The target is the UPF0235 protein C15orf40-like from Scleractinia.

Target sequence: MPKKGKVMRSTEQTRHNDEHEPGVIESAIFSTKDGQICVKVLAKPGAKQSIITDISSDGVGVQIAAPARDGEANEELVRYLAEALNVKKRSVSLDKGSKSRQKVVTVDPAEISMEKVREVLSR

Starting nanobody (VHH), numbered sequentially along the chain: EVQLVESGGGLVQPGGSLRLSCAASGFDLRYKGMSWVRQAPGKGLEWIGTIWVSGITEYNPSLKSLVTISRDNSKNTLYLQMNSLRAEDTATYYCAAPKFNGPPSDVGEYRYWGQGTTVTVSS

Here is the predicted structure of the unmutated complex.
Amino acid sequence: MPKKGKVMRSTEQTRHNDEHEPGVIESAIFSTKDGQICVKVLAKPGAKQSIITDISSDGVGVQIAAPARDGEANEELVRYLAEALNVKKRSVSLDKGSKSRQKVVTVDPAEISMEKVREVLSR
Amino acid sequence: EVQLVESGGGLVQPGGSLRLSCAASGFDLRYKGMSWVRQAPGKGLEWIGTIWVSGITEYNPSLKSLVTISRDNSKNTLYLQMNSLRAEDTATYYCAAPKFNGPPSDVGEYRYWGQGTTVTVSS
């Protein structure tokens, strides 16, 4: 067994039909009432490469190739998501969480469908 | 309950190749970044690499030419292919799940660990 620097968290909820976990993607990537596409993002600045890392119902995890300075990481996040979705940078905007790890990004539905956003970001 | 079970270890001659497997249960590998980590006898933990949800892999630069990480989401299984093995590659090999947004090279921040499989490279 390896030396552990952390306590293992072994108790997960696995006792029912959640292997399909309906709505993981739909909880992270959803439409507003006015038709905007929203992506919940859990951000980690200071990485070597911007990469989508994990997906949970709380959001799409993204490591960000920019320092932890708020303006730089936010700009790289928007740039990276626009590149990943193959849309213009102006079609992607940071709506909430400019100073937070938990962010909400909006994507212009005229530029890309919800189905395509979900497909690309969840591969 | 989350479980990670490594297999495929054993005795191999120098210059040989080996593929390790890590079967996951209790969570869906499709939505988690996953790592391989090793510990040589009498040494600390050494990060080998991480495969992210996007399919992109990050490797320890000193091991990059020797290893390939892959996964099969239909089998909920992670793989480590090792080539051109040397005596110094003798170690216990673990699959492990990093904490969300932790740097993968910081092995003290890992959430789940397998029990390990031992690889011995010897004539």

All structures and outcomes below are computed predictions, not laboratory measurements.

In trial 1, the V53A substitution is likely a major setback. Val53, in CDR2 of the binder, rests against target Thr53, Asp54 and Ile55, and its backbone hydrogen-bonds to that of Thr53. With alanine there, the binder can no longer be placed on the target with confidence. Alanine could make the same backbone bond, so the loss probably reflects the packing supplied by the two methyl groups of valine. The starting sequence remains the working design.

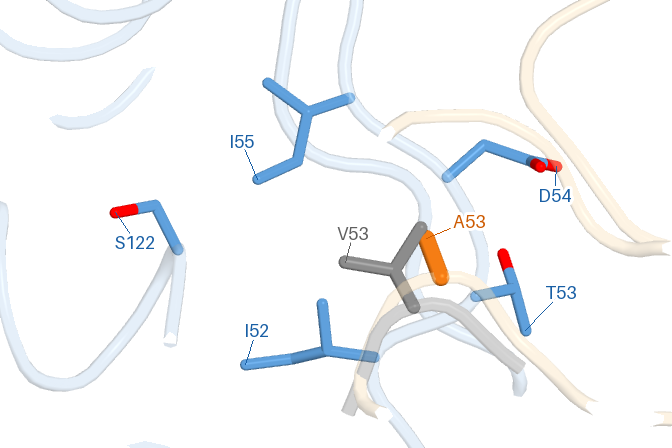
V53A overlaid on the earlier pose, with the old side chain in gray, the new one in orange and target Ile52, Thr53, Asp54, Ile55 and Ser122 in blue. These views use one predicted model apiece and draw its polar contacts as dashes; the text follows the consensus of the predictions, so the two can differ.

Engineered into the working design in trial 2, N101L tightens predicted binding. Asn101, in CDR3 of the binder, only grazes target Lys44 and Arg101. Leucine instead settles against target Leu42, Lys44, Gly61 and Val62, and its backbone forms a hydrogen bond to Lys44. This largely nonpolar strand surface, which includes the hydrocarbon stem of the lysine, plausibly suits leucine better than a polar amide.

Elsewhere, binder Val53 gains contact with target Ile52, and binder Arg71 forms a hydrogen bond to the backbone of target Arg123. Binder Tyr31 loses contact with target Ile25, and binder Glu58 loses its hydrogen bond to target Gln63. N101L is carried forward.

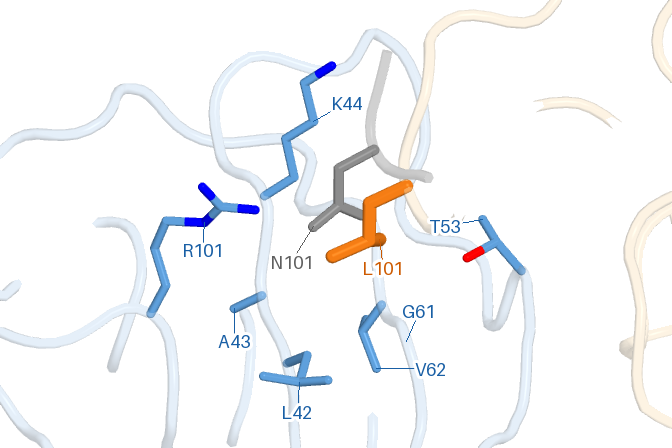
N101L, with target Leu42, Lys44, Gly61, Val62 and Arg101 among the residues drawn.

Were the binder to take on G108E, as in trial 3, the expected result would be little change in binding. Neither glycine nor glutamate at this CDR3 position keeps a stable contact with the target. The added charge appears to have no partner to attract or repel, and the working design retains Gly108.

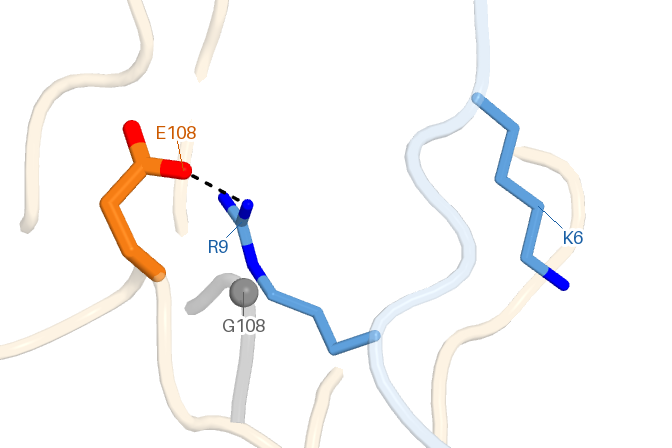
G108E, shown with target Lys6 and Arg9.

Trial 4 tests G26N; modelled binding holds about steady. Gly26, in CDR1 of the binder, only brushes target His20, and asparagine makes no lasting contact. The binder shifts on the target and its Phe100 loses contact with target Gly61, with no clear net effect. Position 26 seems peripheral to the interface, and the substitution is not kept.

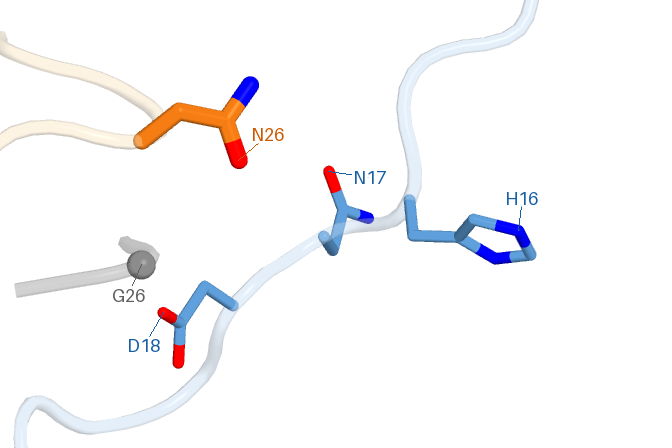
G26N, shown with target His16, Asn17 and Asp18.

With Y31R, in trial 5, the predicted affinity of the binder falls sharply. In the working design, Tyr31 of CDR1 lies against target Val24, Ile55 and Ser122 and shares a backbone hydrogen bond with Ile55. No reliable bound arrangement emerges for the arginine variant. A flexible, charged side chain is probably a poor replacement for the tyrosine ring on this mostly nonpolar patch. Tyr31 stays.

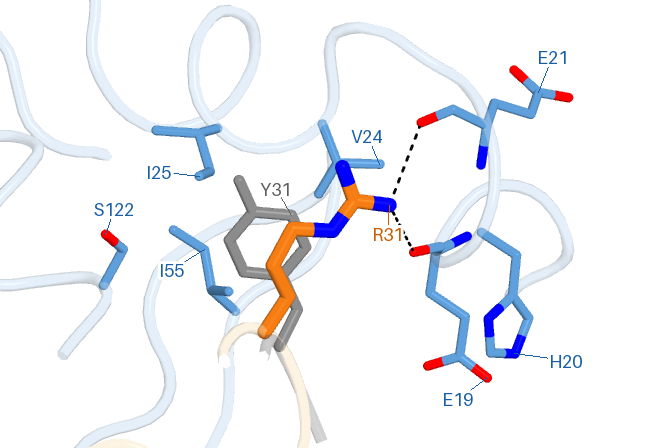
Y31R, with target Val24, Ile25, Ile55 and Ser122 among the residues drawn.

In trial 6, W52G is likely a severe setback. Trp52, in CDR2 of the binder, covers target Ile51 and Thr53, whereas the glycine variant has no well-defined position on the target. Alternate side chains of a strand point the same way, so these two target residues can offer a common surface to a broad indole ring. Glycine removes that cover and may also loosen the loop that carries binder Val53. The working design keeps Trp52.

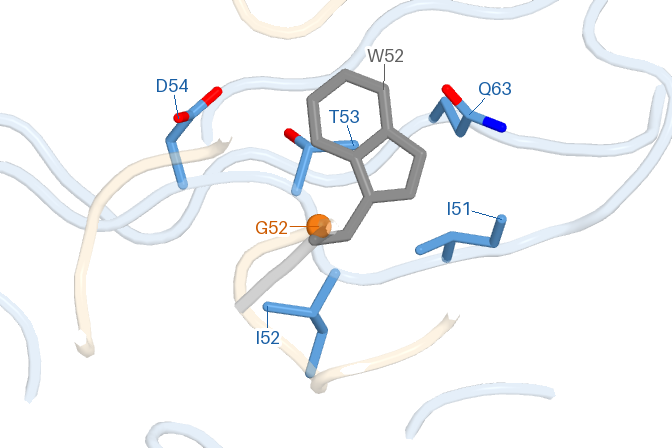
W52G overlaid on the earlier pose, with target Ile51, Ile52, Thr53, Asp54 and Gln63.

Introduced in trial 7, K32N strengthens computed binding relative to the working design. Lys32, in CDR1 of the binder, forms a salt bridge with target Glu19, while asparagine makes only glancing contact with target Asp54. Binder Ser54 gains packing against target Ile52. Meanwhile, the backbone of binder Gly33 loses its hydrogen bonds to target Thr53 and Asp54, and binder Val53 loses contact with target Ser122.

These contacts do not readily explain the gain. An exposed salt bridge often contributes little, because both charges are already well solvated by water, and the shorter side chain may let the neighboring loops settle differently. K32N joins N101L in the working design.

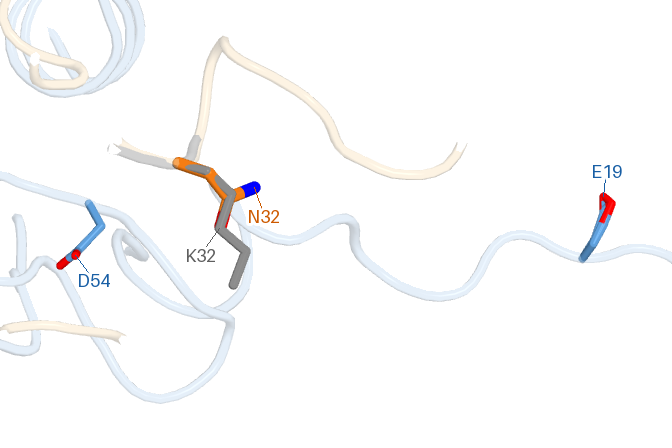
K32N, shown with target Glu19 and Asp54.

Trial 8 applies V53A to this updated working design, and the expected result is a large loss of binding. Binder Val53 here spans target Ile52, Thr53, Asp54 and Ile55 and retains its backbone pairing with Thr53. As in trial 1, the alanine variant yields no dependable complex. The same result in two backgrounds suggests that the bulk of valine is needed even when the interface improves elsewhere. Val53 is retained.

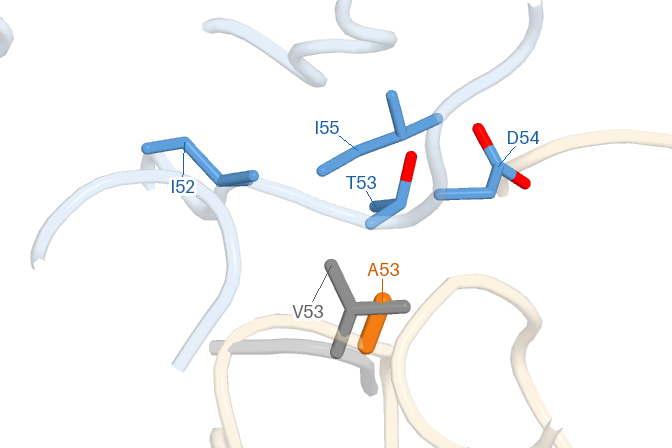
V53A overlaid on the earlier pose, with target Ile52, Thr53, Asp54 and Ile55.

Trial 9 tests Y31H; modelled binding drops steeply. Binder Tyr31 now contacts target Val24 and Ile55, still with the backbone bond to Ile55, and histidine leaves the placement of the binder uncertain. Histidine preserves a flat ring but is smaller and more polar, so a ring alone appears insufficient at this position. The working design is unchanged.

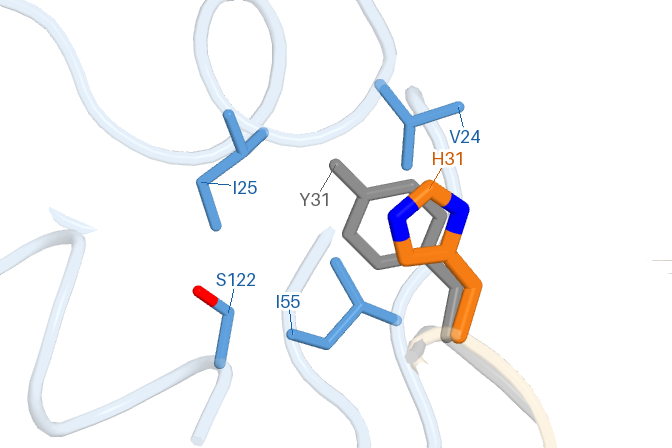
Y31H overlaid on the earlier pose, with target Val24, Ile25, Ile55 and Ser122.

With Y31F, in trial 10, predicted affinity falls far below that of the working design. Phenylalanine lacks only the hydroxyl of tyrosine and could in principle preserve both the packing against target Val24 and Ile55 and the backbone bond. Nevertheless, the variant finds no convincing binding mode. No hydrogen bond is evident for the hydroxyl, so the contacts leave this result unexplained. Taken with the arginine and histidine variants, it suggests a specific preference for tyrosine, which is kept.

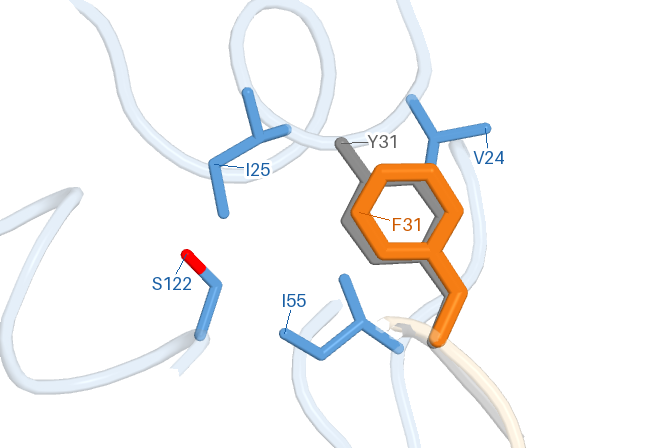
Y31F overlaid on the earlier pose, with target Val24, Ile25, Ile55 and Ser122.

In trial 11, F100I is predicted to be a large setback. Phe100, in CDR3 of the binder, lies across target Leu42, Asp54, Ile55, Ser56 and Gly61. Isoleucine keeps none of this packing and, in a shifted pose, offers only a hydrogen bond from its backbone to target Lys44. Binder Leu101 loses both its contact with target Leu42 and its own backbone bond to Lys44, and binder Ser54 no longer rests on target Ile52. Hydrophobicity alone therefore seems inadequate, and the flat phenyl ring may also help hold the surrounding contacts in register. Phe100 stays.

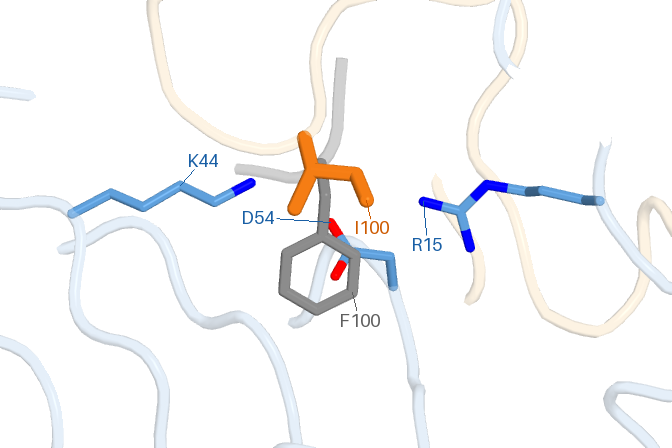
F100I, with the old binder overlaid on the new pose and target Arg15, Lys44 and Asp54 drawn.

Built into the working design in trial 12, I56L greatly loosens predicted binding. Ile56, in CDR2 of the binder, sits against target Ile51, and the leucine variant cannot be positioned reliably. The two side chains match in size and are both nonpolar, but isoleucine branches closer to the backbone. That shape may matter for the fit or for the loop conformation, although so modest a contact does not fully account for the size of the loss. The substitution is set aside.

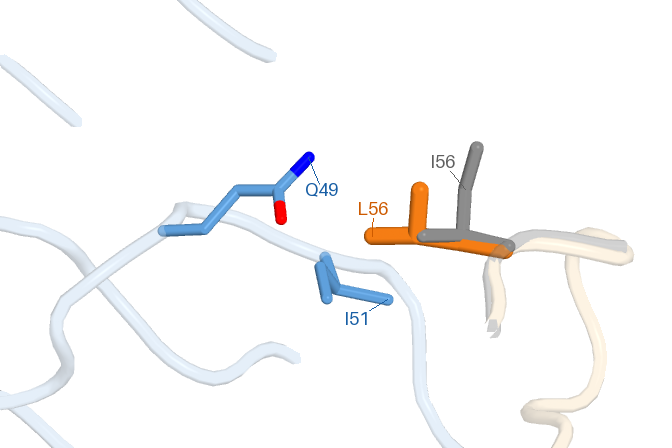
I56L overlaid on the earlier pose, with target Gln49 and Ile51.

Were the binder to adopt S54V, as in trial 13, the computed result would be much weaker binding. Ser54, in CDR2 of the binder, touches target Ile52 and hydrogen-bonds to its backbone. With valine, the geometry of the complex is unresolved. Valine has no hydroxyl and adds branched bulk, so it probably removes a polar partner for the target backbone while crowding a close approach. Ser54 is retained.

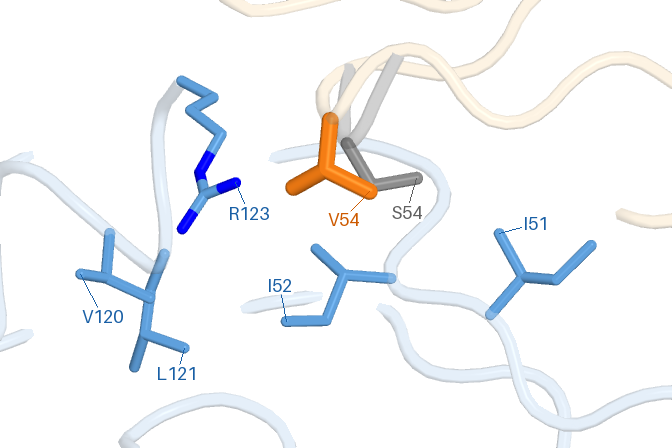
S54V overlaid on the earlier pose, with target Ile51, Ile52, Val120, Leu121 and Arg123.

Trial 14 tests L101E; modelled binding drops heavily. Binder Leu101 nestles among target Leu42, Lys44, Gly61 and Val62, with hydrogen bonds from its backbone to target Lys44 and Asp54. The glutamate variant gives no trustworthy bound structure. Although glutamate might pair with Lys44, it would bring a negative charge onto a mostly nonpolar surface near Asp54. Both asparagine and glutamate fare worse than leucine, consistent with a preference for hydrophobic packing here. The working design keeps Leu101.

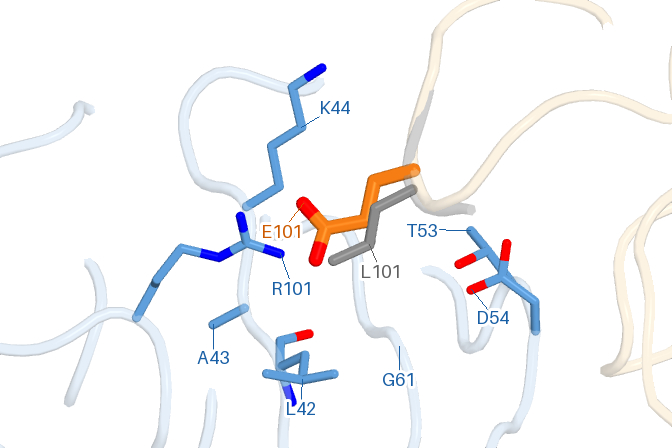
L101E overlaid on the earlier pose, with target Leu42, Lys44, Asp54 and Gly61 among the residues drawn.

With G102L, in trial 15, expected affinity falls by a wide margin. Gly102, in CDR3 of the binder, makes only slight contact with target Lys44, yet the leucine variant has no clear seat on the target. Direct contacts do not explain the effect. Glycine may permit a backbone turn that presents binder Phe100 and Leu101, or there may be no room for a large side chain. The substitution is not adopted.

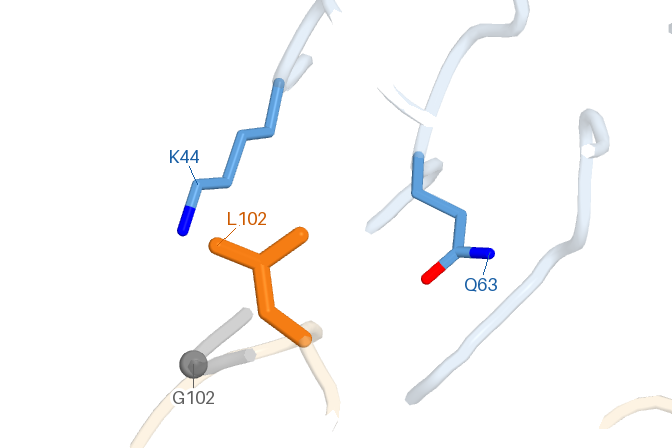
G102L overlaid on the earlier pose, with target Lys44 and Gln63.

The best design of the series carries K32N/N101L. It is predicted to bind far better than the starting nanobody, and its interface is modelled with moderate confidence.

Final sequence: EVQLVESGGGLVQPGGSLRLSCAASGFDLRYNGMSWVRQAPGKGLEWIGTIWVSGITEYNPSLKSLVTISRDNSKNTLYLQMNSLRAEDTATYYCAAPKFLGPPSDVGEYRYWGQGTTVTVSS

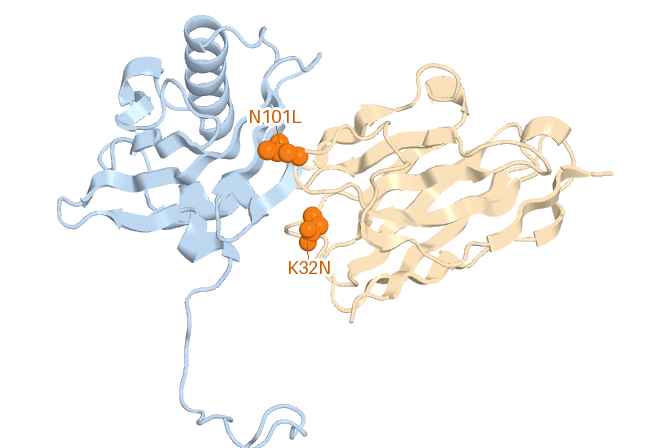
The whole final complex, with the target in pale blue, the binder in pale orange and the K32N/N101L side chains as orange spheres.

The predictions favor a binder that hydrogen-bonds to the backbone of the target strand around Ile52 to Ile55 and covers the adjacent surface with closely fitting side chains. In CDR1, they favor tyrosine at position 31, against target Val24 and Ile55, and asparagine over lysine at 32. In CDR2, they favor the broad ring of Trp52, the branched Val53 and Ile56, and the small, polar Ser54. Binder Glu58 also contacts target Ile51 and Gln63 in the final model, but its importance is untested. In CDR3, the preferred residues are an aromatic Phe100 and a nonpolar Leu101 over target Leu42 and Gly61, followed by glycine at 102.

The substitutions tried at binder positions 26 and 108 make little predicted difference. The changes to avoid are truncation at 52 or 53, charge at 31 or 101, and added bulk at 54 or 102. Even Y31F, I56L and F100I are strongly disfavored, which suggests that this surface requires particular side chains and not merely similar hydrophobic ones.